Mutations in a minibinder against a DUF1840 domain-containing protein

The target is a DUF1840 domain-containing protein from Pseudomonadota.

Target sequence: MLVKFISSETGELMMFAEVAHQLLAAVGKQGTVRGTFTVEEMLPAAKALKAAVERGEAPPSRDEEEESEKEKPVALGQRAWPFIDMLERTAQGGSRANIIWQATREF

Starting binder sequence: SNFGAFYEDGNFVMRIPKSMTLKELKQYKKDVIAMMRANGVEDEETIQEAKDIFDEAIRKKEAEQ

Computed backbone of the complex, before any changes:
């Protein structure tokens, strides 16, 4: 299952739902069928994701592998980078900038 | 990579920038679907989701003329 993110400024970004869930959870969002980031949320979210990536690139200290024992914390940086870029670029679009996401079901 | 689409180590990312022309988008759809299959994406439901995303983006671009 794919999740589609739509930025008012940069375009569309799609990824596997499992990855989208991890990224949203790191910024305090749930895997709802639809959701949003306001412009005020974008830079704080990017900062939170960068912090989570830094923790994941250090030696693992958490049990966050509930879905897959083979998924590694170090891979978070590779999957987070396009999303962080979207957040930061969209935040530069002014007070009307937004990001929405859409999925076929909750994830 | 071209337009930021990649598949690596179970990670799939696909971008459709706003600046992409209709001609580029149609070619990109073909290239991305081929890349997904070449990297062992065998789930036809996921392939169809990607096709549907591209087809919607193409329809939107056509309407802008």
């Amino acid at each position: 299952m794919l999740v589609k993110f739509i930025s008012s400024e940069t375009g569309e970004l799609m990824m596997f739902a499992e990855v989208a869930h991890q990224l949203l959870a790191a910024v305090g969002k749930q895997g709802t069928v639809r959701g949003t980031f306001t412009v005020e949320e974008m830079l704080p979210a990017a900062k939170a994701l960068k912090a989570a990536v830094e923790r994941g690139e250090a030696p693992p200290s958490r049990d966050e592998e509930e879905e897959s024992e083979k998924e590694k914390p170090v891979a978070l940086g590779q999957r987070a980078w396009p999303f962080i870029d979207m957040l930061e670029r969209t935040a530069q679009g002014g007070s009307r900038a937004n990001i929405i996401w859409q999925a076929t079901r909750e994830f | 990579s071209n337009f930021g689409a990649f598949y690596e180590d179970g990670n799939f990312v696909m971008r459709i920038p706003k600046s992409m022309t209709l001609k580029e988008l149609k070619q990109y759809k073909k290239d991305v679907i081929a890349m997904m299959r070449a990297n062992g994406v065998e789930d036809e439901e996921t392939i169809q989701e990607a096709k549907d995303i591209f087809d919607e983006a193409i329809r939107k671009k056509e309407a802008e003329q």

Binding has not been measured, and every structure and outcome described here is a computational prediction.

1. The starting binder is the first template and receives V13I/E49F. V13, on its second strand, rests against target P82, while E49, on its second helix, lies against target M1 and hydrogen bonds to the backbone of target L2. Predicted affinity falls sharply, and the binder can no longer be placed reliably. Phenylalanine cannot supply the side-chain hydrogen bond, which may contribute, although the larger isoleucine could also be responsible.

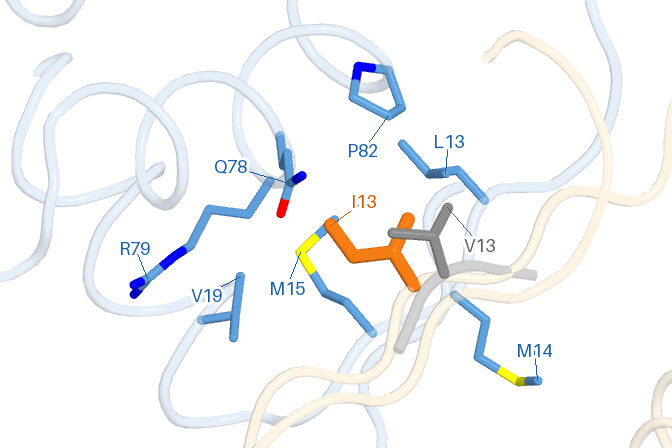
V13I near target L13, M15, R79 and P82, with the old side chain in gray, the new one in orange and target residues in blue. These views use one predicted model apiece and draw its polar contacts as dashes; the description keeps to bonds found in a majority of the models.

2. E8D/E49A shortens two binder glutamates: E8, which grazes target Q78 from the first strand, and E49, the partner of target M1 and L2. The design ranks worse. D8 still grazes Q78, but A49 hardly reaches L2. Binder F12 gains target M14, and binder K18 loses its packing on target E9 and G11. The missing E49 interactions are a plausible cause.

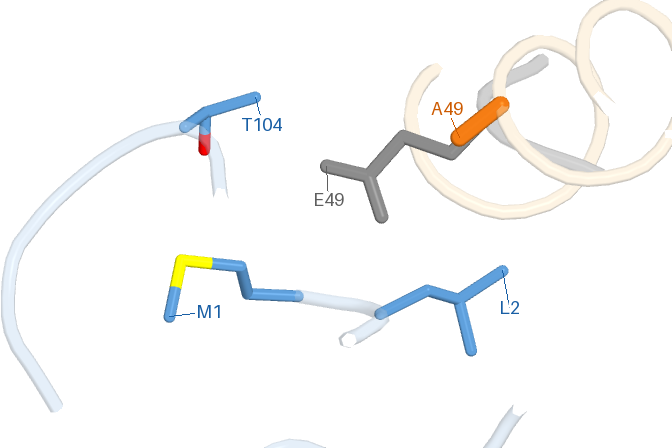
E49A beside target M1, L2 and T104.

3. In T46S/E49V, both mutations lie on the second helix, where T46 leans on target L2 and E49 engages target M1 and L2. The predicted effect is strongly negative, and no dependable binding mode emerges. Removing a methyl group and a carboxylate together probably loosens the helix from the target's N-terminus.

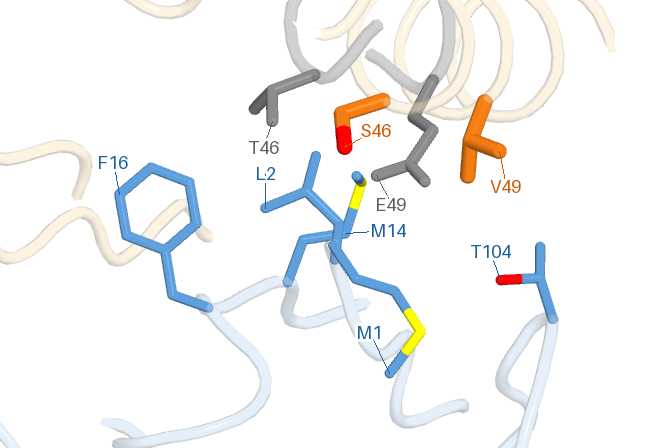
T46S/E49V with target M1, L2, M14 and F16.

4. N2L/A5P/K23E alters two loop residues and one in the first helix, none in lasting contact with the target. Predicted affinity is essentially unchanged, so the template is kept. The new residues also stay clear of the target, which may explain the tolerance. Added packing of binder F12 on target M14, and of binder V13 on target M15 and R79, brings no evident benefit.

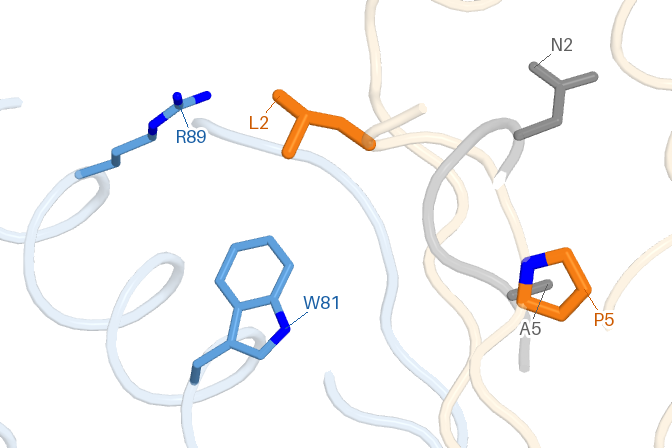
N2L/A5P near target W81 and R89, with the old binder superimposed on the new pose.

5. V13L/K18G changes the valine against target P82 and a loop lysine that lies along target E9, T10 and G11, hydrogen bonding to the backbone at S8 and T10. The modelled interface deteriorates. Binder L13 reaches target L13 and R79 as well as P82, but G18 only brushes the target loop. Losing the lysine's hold, with glycine's added flexibility, may outweigh the wider packing.

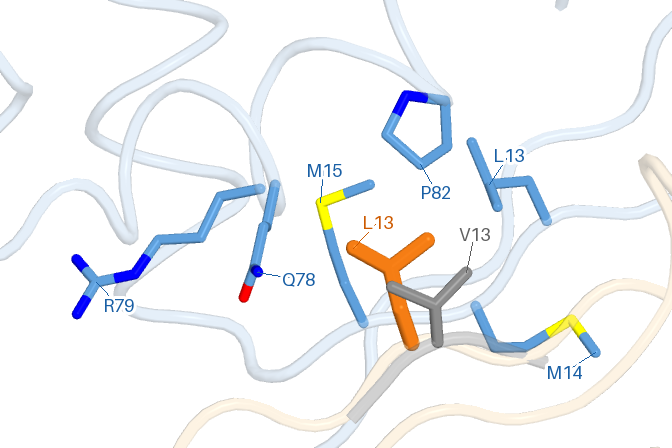
V13L among target L13, M15, R79 and P82.

6. E8Q/I16Q replaces the glutamate near target Q78 and a loop isoleucine that pairs its backbone with target E12 and touches target M14. This pair is predicted to weaken binding. Q8 forms a hydrogen bond to Q78, and Q16 keeps the backbone pairing but packs against E12 instead of M14. A new polar contact may be poor compensation for lost hydrophobic packing, even though binder F12 now reaches M14.

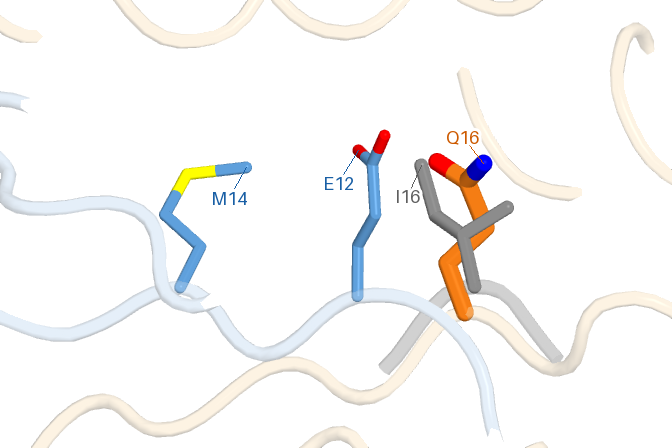
I16Q next to target E12 and M14.

7. R15Y/E49L removes two charges. R15, on the second strand, contacts target P82 and forms a salt bridge with target D85, while E49 holds the target's N-terminus. The design ranks far worse, and its position on the target is uncertain. Either lost polar interaction could matter, though every design lacking E49 has so far fared poorly.

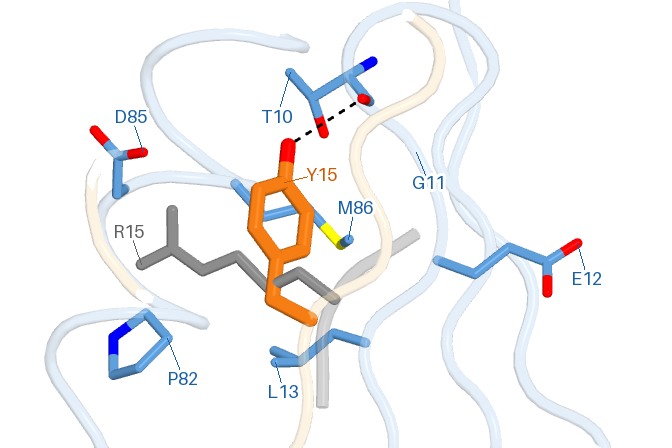
R15Y with target E12, L13, P82 and D85.

8. F12I/E49Y takes a ring from the second strand, where F12 sits against target L2 and F16, and puts one at the helix position bonded to target L2. Predicted affinity drops steeply, leaving no trustworthy complex to inspect. The result again suggests a need for glutamate at 49, but lost aromatic packing at 12 could also account for it.

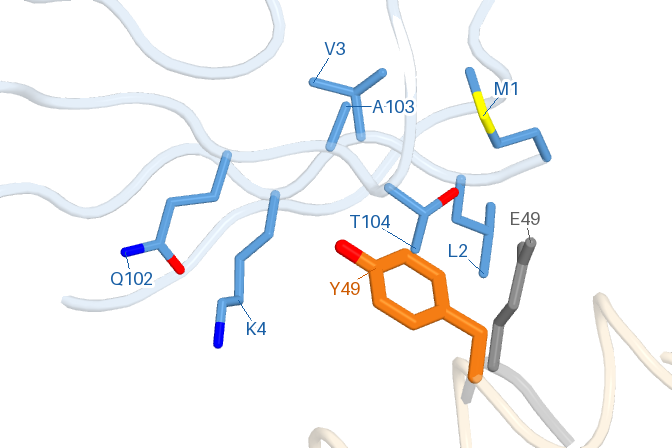
E49Y near target M1, L2, K4 and T104.

9. N2I/R15F changes a loop residue with no stable target contact and the arginine that meets target P82 and D85. The predicted effect is positive, and this design becomes the template. I2 remains free, while F15 lies along target T10, G11, E12 and L13. Binder E49 gains packing on target L2, and binder K18 loses its packing on target E9 to G11. The salt bridge thus appears dispensable. The contrast with R15Y/E49L may reflect the retained E49 or the absent hydroxyl.

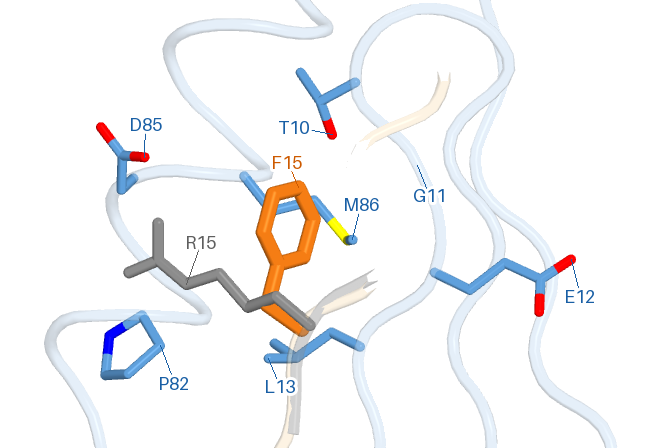
R15F with target T10 to L13, P82 and D85.

10. E8K/P17V reverses the charge that skims target Q78 and replaces a loop proline in light contact with target T10 and G11. The modelled interface deteriorates badly, with no well-defined placement. Such faint contacts explain little. Proline may shape the binder loop, or lysine may be repelled by target R79.

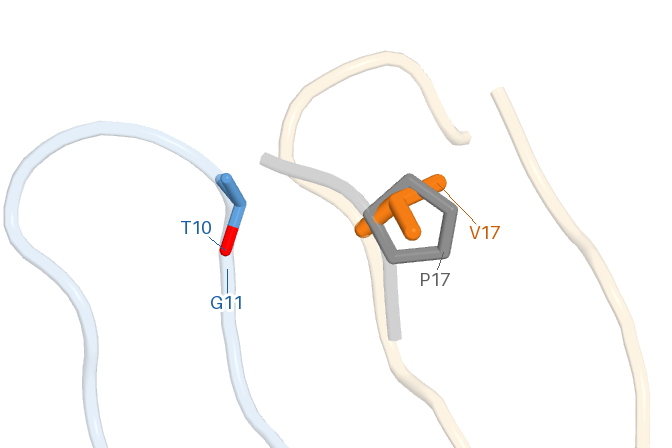
P17V beside target T10 and G11.

11. I16N/A63E puts a polar residue in place of the isoleucine that engages target E12 and M14, and changes a second-helix alanine outside the interface. Binding is predicted to weaken greatly, and the complex is too uncertain to assign contacts. Lost hydrophobic cover for target M14 is a possible reason, as with I16Q, but A63E is not excluded.

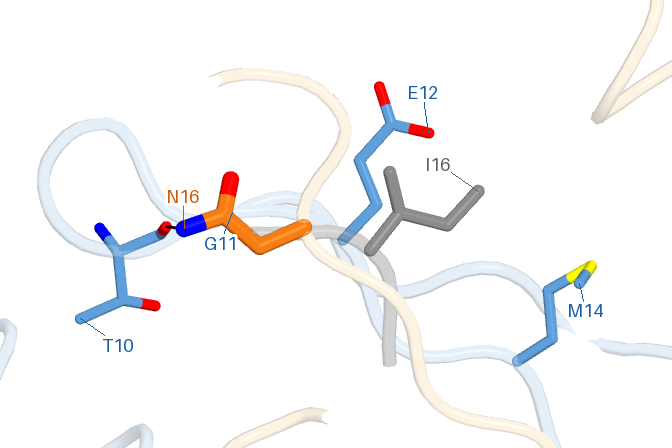
I16N with target T10, G11, E12 and M14.

12. E8I/F12H alters the residue bordering target Q78 and the ring against target L2 and F16. The design ranks about level with the template and is not adopted. I8 has no consistent partner, and H12 keeps only F16. Binder T46 picks up target L2 and a hydrogen bond to the backbone of target M1, while binder V13 gains target M15, perhaps offsetting the loss.

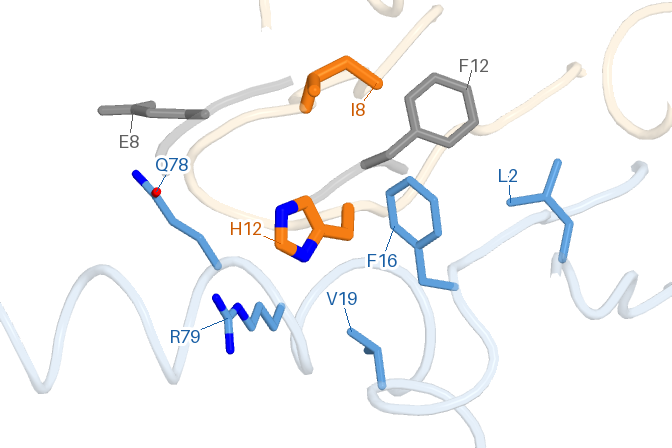
E8I/F12H near target L2, F16, Q78 and R79.

13. I16N/M36Y again replaces the isoleucine at target E12 and M14, now together with a first-helix methionine that has no steady partner on the target. Predicted affinity rises, and both mutations are carried forward. The binder shifts: Y36 covers target L2, M14 and F16, and N16 meets target T10 and G11. Binder F12 leaves target L2 and gains L13, M15 and V19, while binder N11 releases target R79. Comparison with design 11 suggests that Y36 supplies the packing that I16N removes, although neither mutation is tested alone.

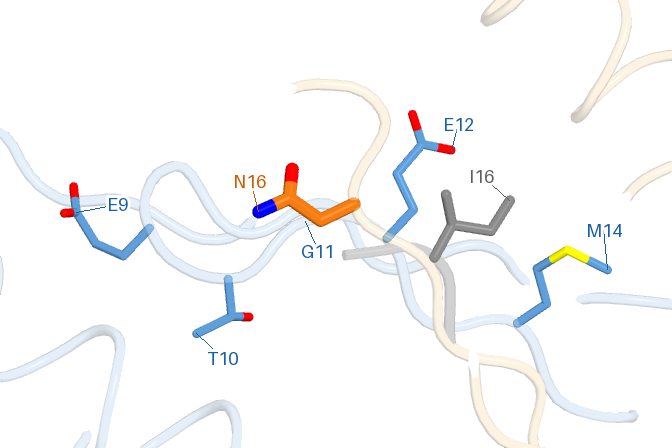
I16N alongside target E9 to E12 and M14.

14. E8Y/Q27E introduces a ring where E8 lightly touches target Q78, and a charge at a first-helix position off the interface. The design ranks much worse and has no reliable docked arrangement. The template's contacts offer no clear explanation.

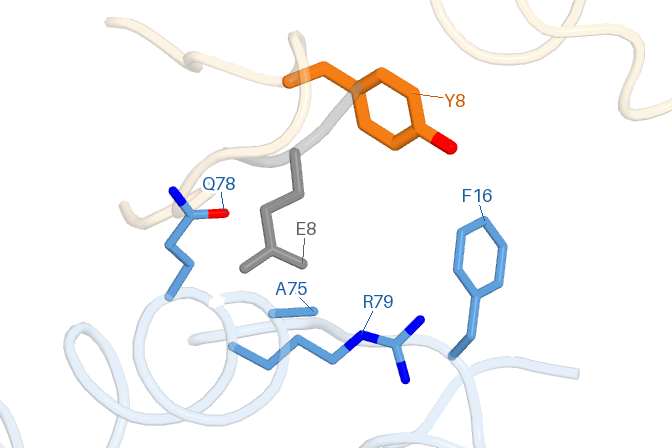
E8Y near target F16, Q78 and R79, with the variant superimposed on the template's pose.

15. E8M/M14Y/L22K changes the glutamate near target Q78, the second-strand methionine now resting on target L13, and a first-helix leucine without a target partner. The modelled interface improves, giving a new template. Y14 stretches along target G11, E12 and L13 and hydrogen bonds to the G11 backbone, whereas M8 and K22 make no persistent contact. Binder I2 and Y7 gain target W81, and binder N16 exchanges packing on target T10 for a hydrogen bond to its backbone. Tyrosine is the likeliest contributor, but its effect is not isolated.

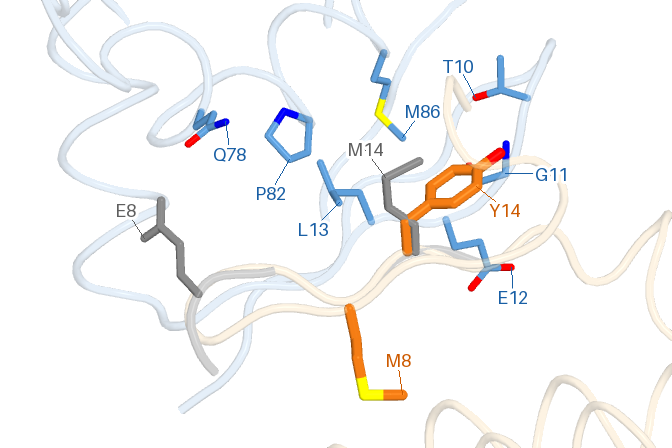
E8M/M14Y with target G11, E12, L13 and Q78.

16. F12Y/V41A adds a hydroxyl to the ring now enclosed by target L13, M15, V19, L23, R79 and P82, and trims a loop valine touching target F16. Predicted affinity falls. Y12 hydrogen bonds to the R79 backbone but loses V19 and L23, and A41 no longer reaches F16. Binder F3 gains target T10 and R89, while binder Y7 loses target W81. The hydroxyl may keep the ring from settling into the hydrophobic pocket, and the smaller alanine may add to the cost.

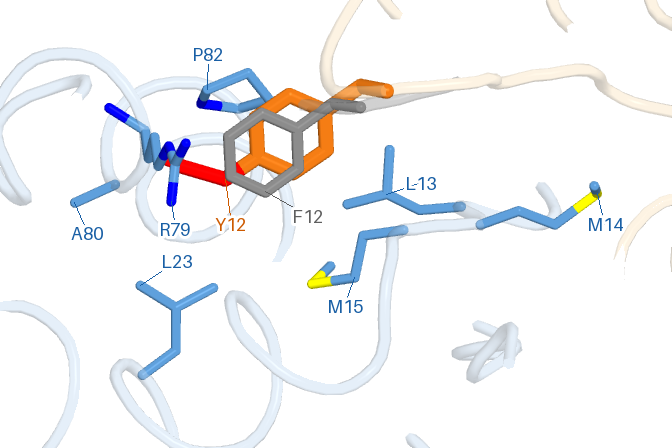
F12Y among target L13, M15, L23, R79 and P82.

17. Y14Q/F15H makes two strand residues smaller and more polar. Y14 spans target G11 to L13, and F15 lies against target E12 and pairs with its backbone. The predicted effect is large and negative, with no credible placement of the binder. Backbone pairing remains chemically possible, so the larger rings probably help to hold the strand in position.

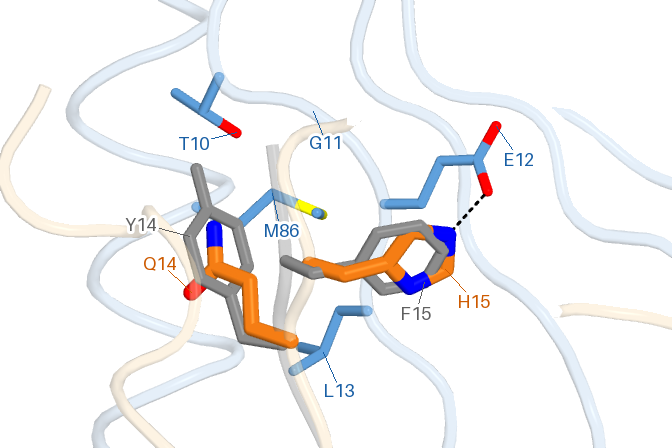
Y14Q/F15H beside target T10 to L13 and M86.

18. N16E/Y36A/I53W changes three contacting residues. N16 engages target T10 and G11, Y36 covers target L2, M14 and F16, and I53, on the second helix, touches target K4 and M14. The design ranks far below the template, and its binding mode is unresolved. Loss of the Y36 ring, crowding by tryptophan and a new negative charge near target E9 and E12 are all possible causes.

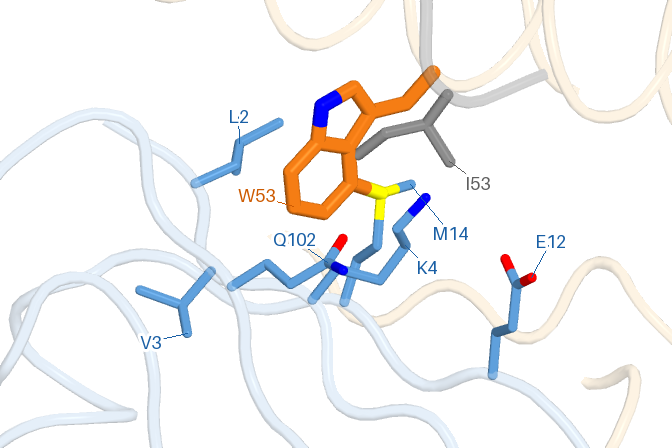
I53W with target L2, K4, E12 and M14.

19. S19L/F54L replaces a loop serine that lacks a stable target contact and a second-helix phenylalanine resting on target M14. The pair is predicted to strengthen binding and is retained. L19 stays off the target, and L54 only grazes M14. Binder S1 gains a hydrogen bond to target R89, while binder N16 loses its bond to target T10. These contacts do not readily explain the gain.

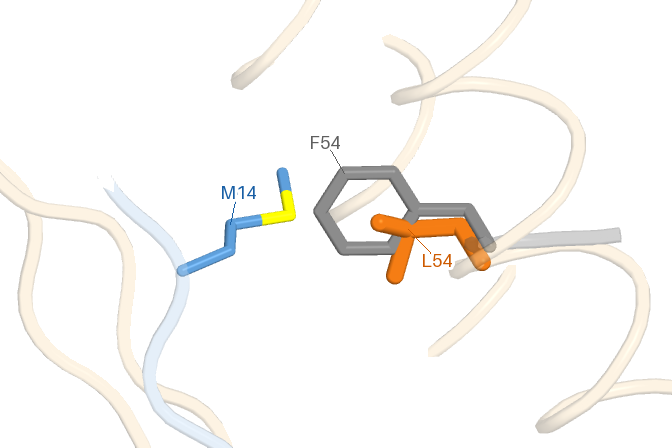
F54L next to target M14.

Design 19 is the best overall. It carries N2I/E8M/M14Y/R15F/I16N/S19L/L22K/M36Y/F54L, ranks far better than the starting binder and has a confidently predicted interface.

Final binder sequence: SIFGAFYMDGNFVYFNPKLMTKKELKQYKKDVIAMYRANGVEDEETIQEAKDILDEAIRKKEAEQ

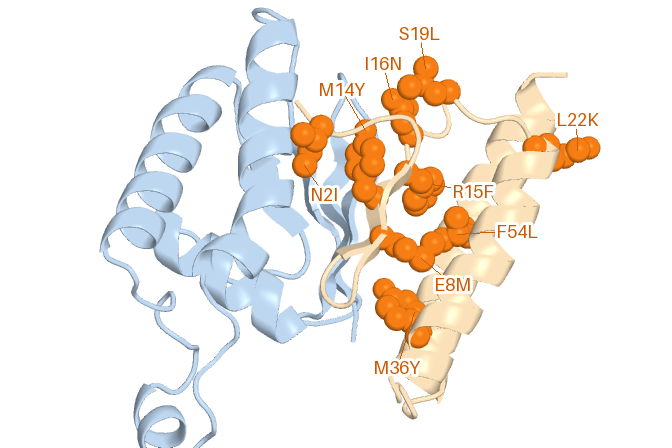
The final complex, with the target in pale blue, the binder in pale orange and side chains that differ from the start as orange spheres.

The predictions favor a binder that pairs a strand with the target's E12 to M14 segment and surrounds that pairing with aromatic side chains. In the final arrangement, binder V13 and F15 form backbone hydrogen bonds with target M14 and E12, respectively. Binder F12 fills the pocket lined by target L13, M15, V19 and L23, and Y14 combines ring packing with a hydrogen bond to target G11. The hydrophobic patch of target L2, M14 and F16 appears to suit a large ring at binder position 36, supported by the smaller V41, T46 and I53. On the target helix, W81 is covered by binder I2, F3 and Y7.

Around this core, the modelled complex favors matched polar groups. Binder E49 bonds to the backbone of target L2, binder E45 and E56 form salt bridges with target R105 and K4, and binder S1 bonds to target D85 and R89. Of these binder residues only E49 is probed by mutation, and every design replacing it ranks worse.

The predictions argue against losing that glutamate, placing smaller polar residues at both 14 and 15, or reducing hydrophobic cover of target M14 and F16 unless another side chain provides it. A new hydrogen bond gained alongside lost nonpolar packing, as in designs 6 and 16, also fares poorly. Because every design combines mutations, these preferences remain inferences about individual positions.